Q: The target is the putative homeobox protein PKNOX2-like from Penaeus: MNASLSASDSRRRTHQHPREAIEVLTAWLTEHRDHPYPDDDQKASLVRRTGLSTQQVGHWFTNARRRLLPKLRADLTKE

The starting antibody Fv, numbered sequentially along each chain, is: VH: QVQLQQSGTELKKPGASVKISCKATGYIFLIYHTEWIKQRPGHGLEWIGEILVLYDQINYNENFKGKATFTANTSSNTVYMQLSSLTSEDSAVYYCARSASINPHTYWGQGTLVTVSA VL: DIVMTQSQKFMSTSVGDRVSVTCKASQNVNNYFAWYQEKPGQSPKTLIYSISTRASGVPDRFTGSASGTDFTLTITNVQSEDLAEYFCQQYDSLPYTFGGGTKLEIK

In silico complex, binder last:
């Protein structure tokens, strides 16, 4: 987490559960696994829901598409 | 329907190990934490730790580091907890549970009784 | 570690009564607080999460509330099936921790 996140919003950020951001992003990735690229409006919503910066959300998806999505797709297709 | 089915009762001698299974059905278990909880009579509930399989992420309560080890088999939607170097203090009912912070619906397995006696 | 204290180990009540089970956290846990019910011979089940949100299927006679780090589970119109042990839990910070439990007996 970037320590330079807005100091004026630190009170809101400190009340968010540490794993809520991961759960929000993971659920979105799971639901959109056929097209795992949020558009600008979707990214803005994820930013608000996670308390992460736009850059942090973008970086998360770049890494997740490479590292998490293959495992997720493999698990879901075995059903 | 969300269900967590645990393996059966274990009778063990001190010094042995035991491996308890927790099979998940009715949900995508990869994306939820699976937690392990110990219950001894008179000692309440003790959080052992959790595993998030999609991320290969495991968190142990410090009191159980070296005692408990979590693994998973994604082909069978099953998580495991192994308890090593068993003593009488490890005699308990062990539960697995699903949790999430957004909608923390904890679904509990039926429990696995482990009895350690000479 | 966050210590969760249920100072009353046992409570006794009668059908139709109102009873309150209390729990104190050693520090702020925000809204990451839950109550569990364990009936004799059964696994624990989640009653209330996020301080006051009832889990699916939980009757509205179970309510949760908080004042600072003091948390209360209130059961109104107590029924015989409410014979159980009640545990509080924080899930704000690792390791997650439970209270020691309160056994509710029905006269």
């Amino acid at each position: 987490m970037n320590a330079s996140l807005s100091a004026s919003d630190s009170r809101r950020r400190t009340h968010q559960h540490p794993r809520e951001a991961i759960e929000v992003l993971t659920a979105w990735l799971t639901e959109h696994r056929d097209h795992p690229y949020p558009d600008d409006d979707q990214k803005a919503s994820l930013v608000r829901r996670t308390g992460l910066s736009t850059q942090q959300v973008g970086h998360w998806f770049t890494n997740a598409r490479r590292r998490l999505l293959p495992k997720l797709r493999a698990d879901l297709t075995k059903e | 329907q969300v269900q967590l089915q645990q393996s059966g009762t274990e009778l063990k001698k001190p010094g042995a190990s035991v491996k308890i299974s927790c099979k998940a059905t009715g949900y995508i278990f990869l994306i939820y934490h699976t937690e392990w909880i110990k219950q001894r009579p008179g000692h309440g509930l003790e959080w052992i730790g959790e595993i998030l399989v999609l991320y290969d992420q495991i968190n142990y309560n410090e009191n159980f580091k070296g005692k408990a080890t979590f693994t998973a088999n994604t082909s069978s939607n099953t998580v495991y907890m192994q308890l090593s170097s068993l003593t009488s203090e490890d005699s308990a009912v062990y539960y697995c549970a699903r949790s999430a912070s957004i909608n923390p619906h904890t679904y509990w397995g039926q429990g696995t009784l482990v009895t350690v006696s000479a | 570690d966050i210590v969760m204290t249920q100072s009353q180990k046992f409570m006794s009540t009668s059908v139709g009564d109102r009873v309150s089970v209390t729990c104190k956290a050693s520090q702020n846990v925000n809204n990451y607080f839950a109550w569990y019910q364990e009936k004799p011979g059964q696994s624990p089940k989640t009653l209330i999460y996020s301080i006051s949100t009832r889990a699916s299927g939980v009757p509205d006679r179970f309510t949760g509330s908080a004042s600072g780090t003091d948390f209360t589970l209130t059961i109104t119109n107590v029924q015989s099936e409410d014979l159980a042990e009640y545990f509080c839990q924080q899930y704000d910070s690792l390791p997650y921790t439970f209270g020691g439990g309160t056994k509710l007996e029905i006269k």

A: Every structure here is a computed model, and every binding outcome a prediction rather than a measurement.

Q: What does light N30S do, in CDR-L1?

A: The mutant ranks about level with the start. The asparagine has no consistent target contact and the serine only grazes target H15, so little changes at the interface. The starting design stays.

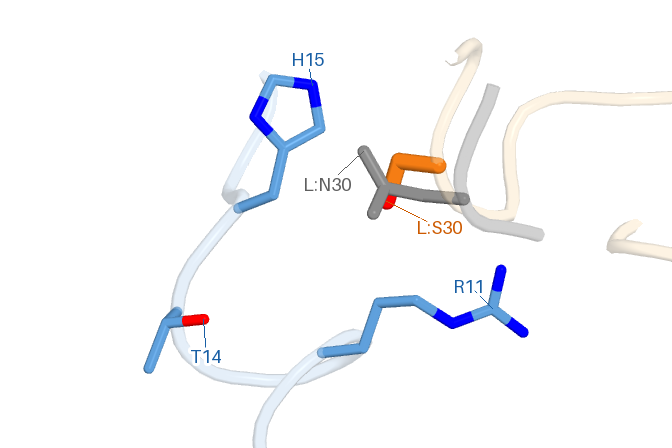
Light N30S, with the old side chain gray, the new one orange, and target R11, T14 and H15 blue. Only one of the repeated predictions is pictured each time, with dashes for its possible hydrogen bonds; the text counts only contacts that most of the models share.

Q: And heavy I102L, in CDR-H3?

A: The ranking hardly moves, and isoleucine stays. It rests against target E20, E23 and V24, with a backbone hydrogen bond to E23, while leucine keeps only E20. Target R19 also loses its salt bridge to heavy E35 and its packing with light Y96. The contacts don't explain why these losses cost so little.

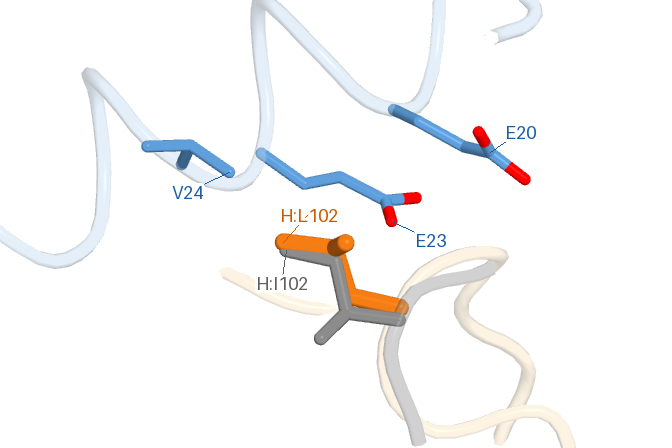
Heavy I102L with target E20, E23 and V24.

Q: What about light N30G?

A: It ranks about the same and is set aside. Neither asparagine nor glycine holds a target contact, which, together with the serine result, suggests this side chain matters little.

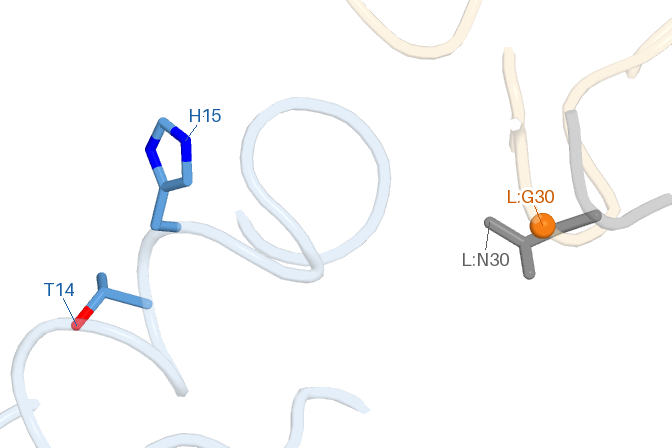
Light N30G with target T14 and H15.

Q: How does heavy L52D fare, in CDR-H2?

A: It ranks worse than the start. The leucine has no lasting target contact, and the mutant cannot be placed reliably. A charge here may disturb the loop carrying heavy L54 and Y55, but the contacts don't show the cause.

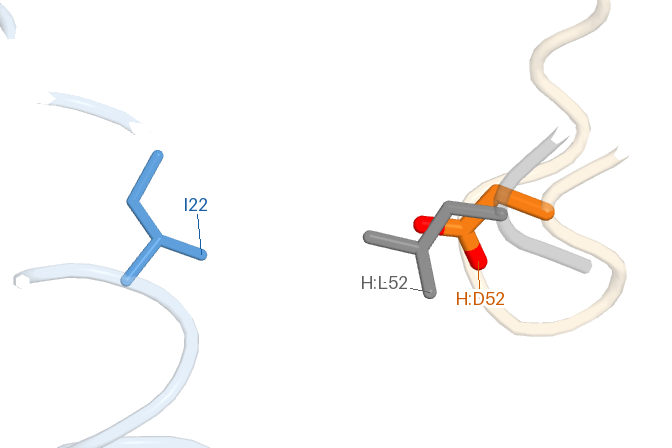
Heavy L52D with target I22.

Q: What happens with heavy L54A, in the same loop?

A: By the score, it is far inferior to the start. Leucine nestles against target L68, K71 and L72, and its backbone hydrogen-bonds to K71. The mutant's binding position is uncertain, but alanine is probably too short to cover this largely nonpolar helical patch.

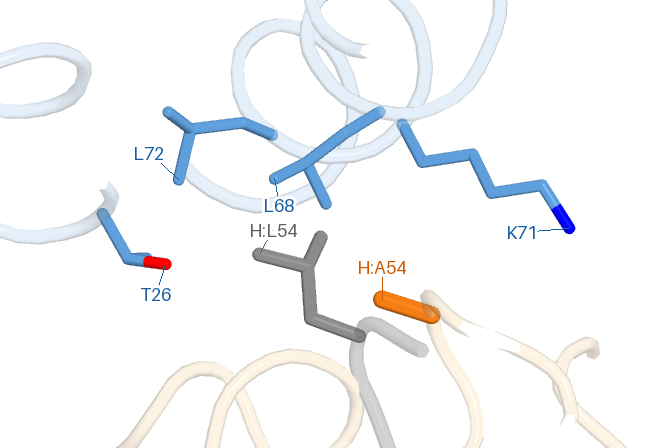
Heavy L54A with target T26, L68, K71 and L72.

Q: And heavy S99E, in CDR-H3?

A: This mutant ranks far worse. Serine hydrogen-bonds to target R19, whereas glutamate yields no dependable model. Although it could pair with arginine, heavy E35 and E50 already do, so a larger, acidic side chain may bring crowding and repulsion.

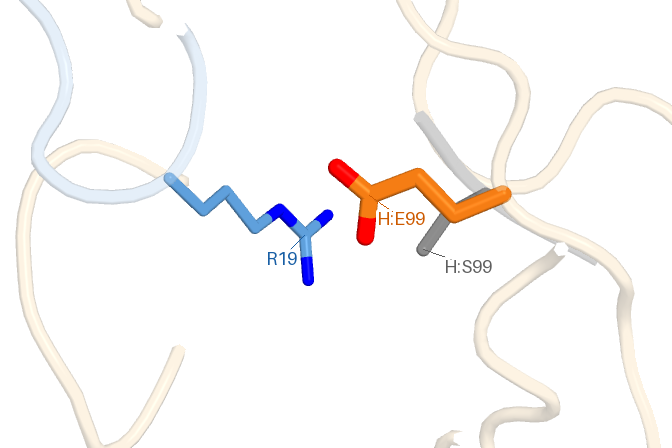
Heavy S99E laid onto the earlier design's pose, with target R19.

Q: What comes of heavy S101N, further along that loop?

A: It is inferior by the score, so the start remains the best design so far. Serine touches target H17 and hydrogen-bonds to E23 through both backbone and side chain. The mutant has no clear placement; perhaps asparagine's polar amide fits that geometry poorly.

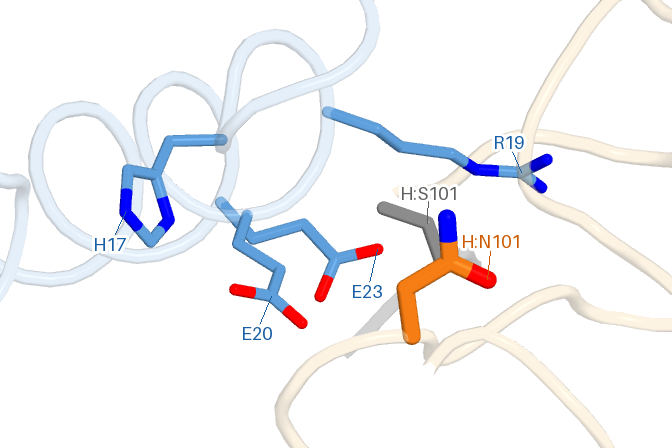
Heavy S101N with target H17, R19, E20 and E23.

Q: And heavy S101L?

A: It ranks better and becomes the best design so far. Leucine gives up serine's side-chain hydrogen bond to target E23, keeps the backbone one, and spreads across target H17, R19, E20 and E23. Charged residues have nonpolar carbon stems, and covering these plausibly helps.

Elsewhere, heavy L30 meets target K71 and light D92 gains a backbone hydrogen bond to target H17. Light Y32 and Y91 lose their hydrogen bonds to that histidine, and heavy E35 loses its salt bridge to target R19.

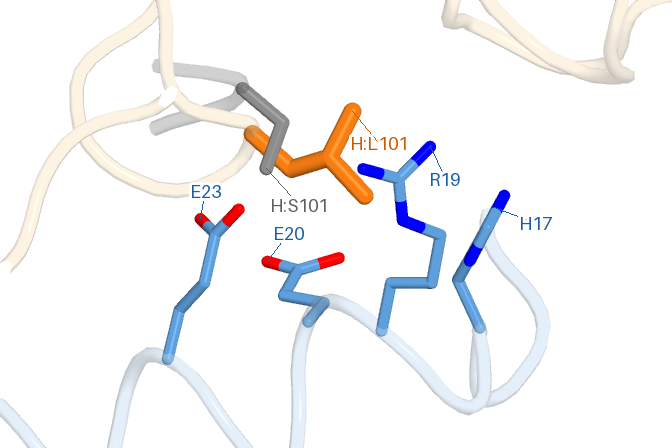
Heavy S101L with target H17, R19, E20 and E23.

Q: What does heavy Y55L do, in CDR-H2?

A: Against the best design so far, it ranks worse. Tyrosine lies against target I22 and L68 and hydrogen-bonds to T26. Leucine instead meets target W60 and N63 as the binder shifts. Some contacts form, including the heavy E35 salt bridge again, but heavy I28 and L30 leave target L76 and D75. The tyrosine's ring and hydroxyl seem to help set the binder's position.

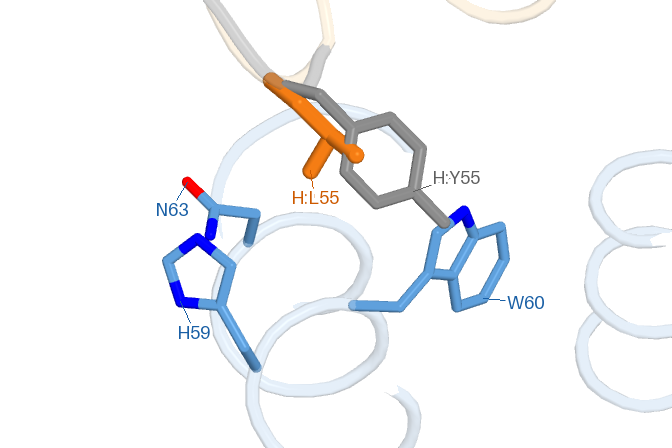
Heavy Y55L, with the old binder laid onto the new pose, and target H59, W60 and N63.

Q: How about heavy N103D, in CDR-H3?

A: The mutant is superior by the score, so this change joins heavy S101L. Neither residue keeps in touch with the target, leaving the gain unexplained by contacts. An effect on loop shape or local charge is possible.

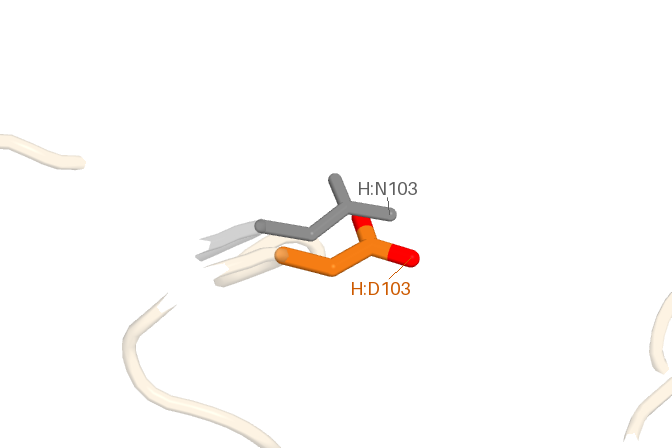
Heavy N103D, with no target residue near enough to draw.

Q: And heavy A100V, in the same loop?

A: It ranks far worse than the best design so far. Alanine just brushes target E23, and the valine complex cannot be modelled with confidence. A branched side chain may lack room here and distort the loop.

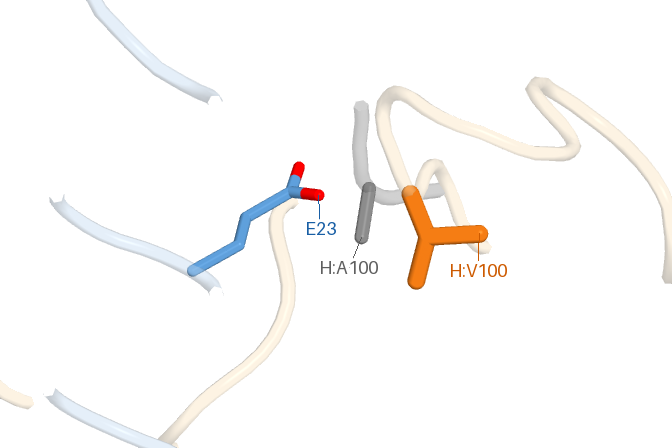
Heavy A100V with target E23.

Q: What happens with heavy H33R, in CDR-H1?

A: This one ranks better and is carried forward. Histidine touches and hydrogen-bonds to target R19. Arginine still lies against that residue, hydrogen-bonds to its backbone, and adds a salt bridge to target E23, which apparently outweighs bringing positive charges close together. Light Y32 also gains packing with target E20, and light L94 with target R19.

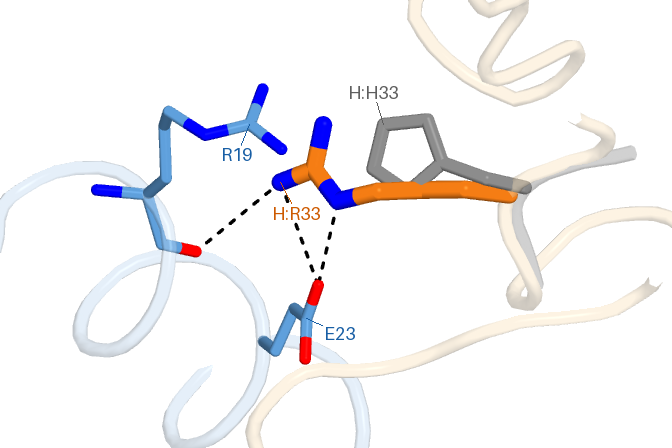
Heavy H33R with target R19 and E23.

Q: How does heavy V53A fare, in CDR-H2?

A: It roughly ties with the best design so far and is not kept. Both valine and alanine only skim target K71, so there seems to be little to lose.

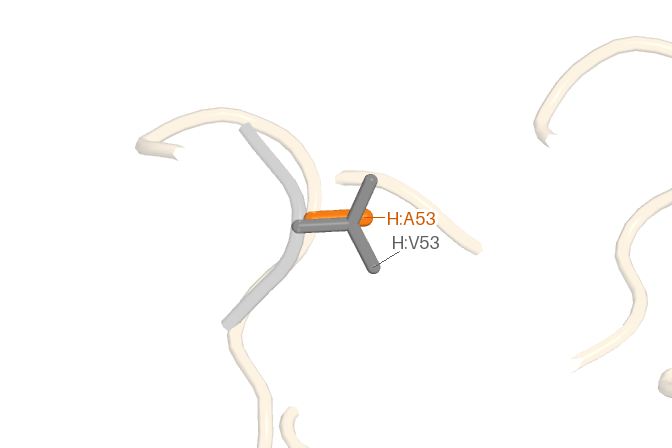
Heavy V53A, with no target residue close enough to show.

Q: And heavy H105E, in CDR-H3?

A: The ranking is essentially unchanged, and histidine stays. Neither side chain steadily engages the target, so the new charge presumably finds no partner there.

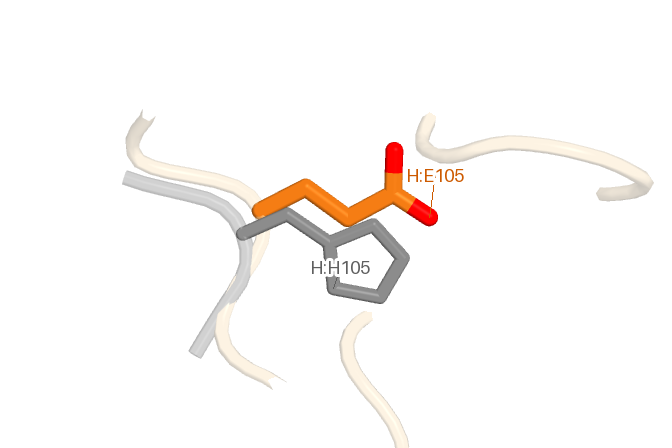
Heavy H105E, with no target residue within drawing range.

Q: What about light I51V, in CDR-L2?

A: It is comparable by the score and is not adopted. Neither residue has a persistent target contact. Heavy L101 loses its packing with target H17, at no evident cost.

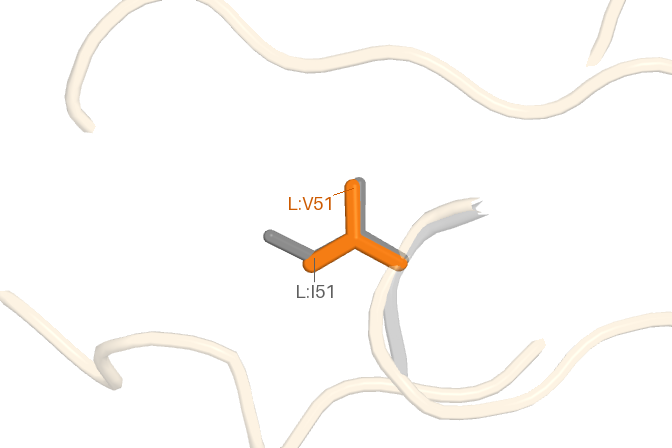
Light I51V, with the old binder laid onto the new pose and no target residue near enough to draw.

Q: What does heavy D103L do?

A: It ranks worse, so aspartate stays. Neither residue holds on to the target, but heavy R33 loses its hydrogen bond to the backbone of target R19 while gaining packing with target E23. Aspartate outranks both asparagine and leucine, suggesting that its charge helps indirectly.

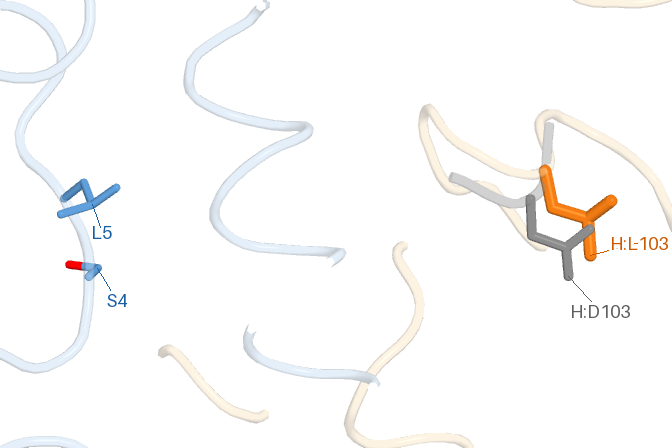
Heavy D103L with target S4 and L5.

Q: Which design is best overall?

A: The one combining heavy S101L, N103D and H33R ranks far better than the start, with a confidently predicted interface. Its sequence is: VH: QVQLQQSGTELKKPGASVKISCKATGYIFLIYRTEWIKQRPGHGLEWIGEILVLYDQINYNENFKGKATFTANTSSNTVYMQLSSLTSEDSAVYYCARSALIDPHTYWGQGTLVTVSA VL: DIVMTQSQKFMSTSVGDRVSVTCKASQNVNNYFAWYQEKPGQSPKTLIYSISTRASGVPDRFTGSASGTDFTLTITNVQSEDLAEYFCQQYDSLPYTFGGGTKLEIK

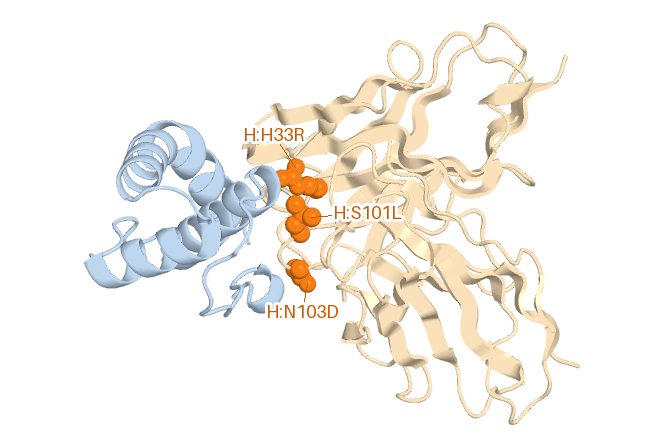
The whole final complex, with the target pale blue, the binder pale orange, and side chains that differ from the start as orange spheres.

Q: What does this target want from a binder?

A: Around target H17 to V24, the predictions favor nonpolar packing alongside matched charges. Leucine at heavy 101 and isoleucine or leucine at heavy 102 supply the packing, while heavy R33 pairs with target E23 and heavy E50 with target R19. Light Y32, D92, L94 and Y96 add contacts, though no mutant tests them.

Toward target L68 to L76, they favor a substantial hydrophobic side chain at heavy 54 and tyrosine at heavy 55, which also reaches target I22 and T26. Heavy I28, L30 and I31 extend the packing and heavy D56 pairs with target K71, all untested.

Within CDR-H3, they favor small residues at heavy 99 and 100 and aspartate at heavy 103. They argue against acids at heavy 52 or 99, valine at heavy 100, asparagine at heavy 101, leucine at heavy 55 or 103, and trimming heavy 54 to alanine.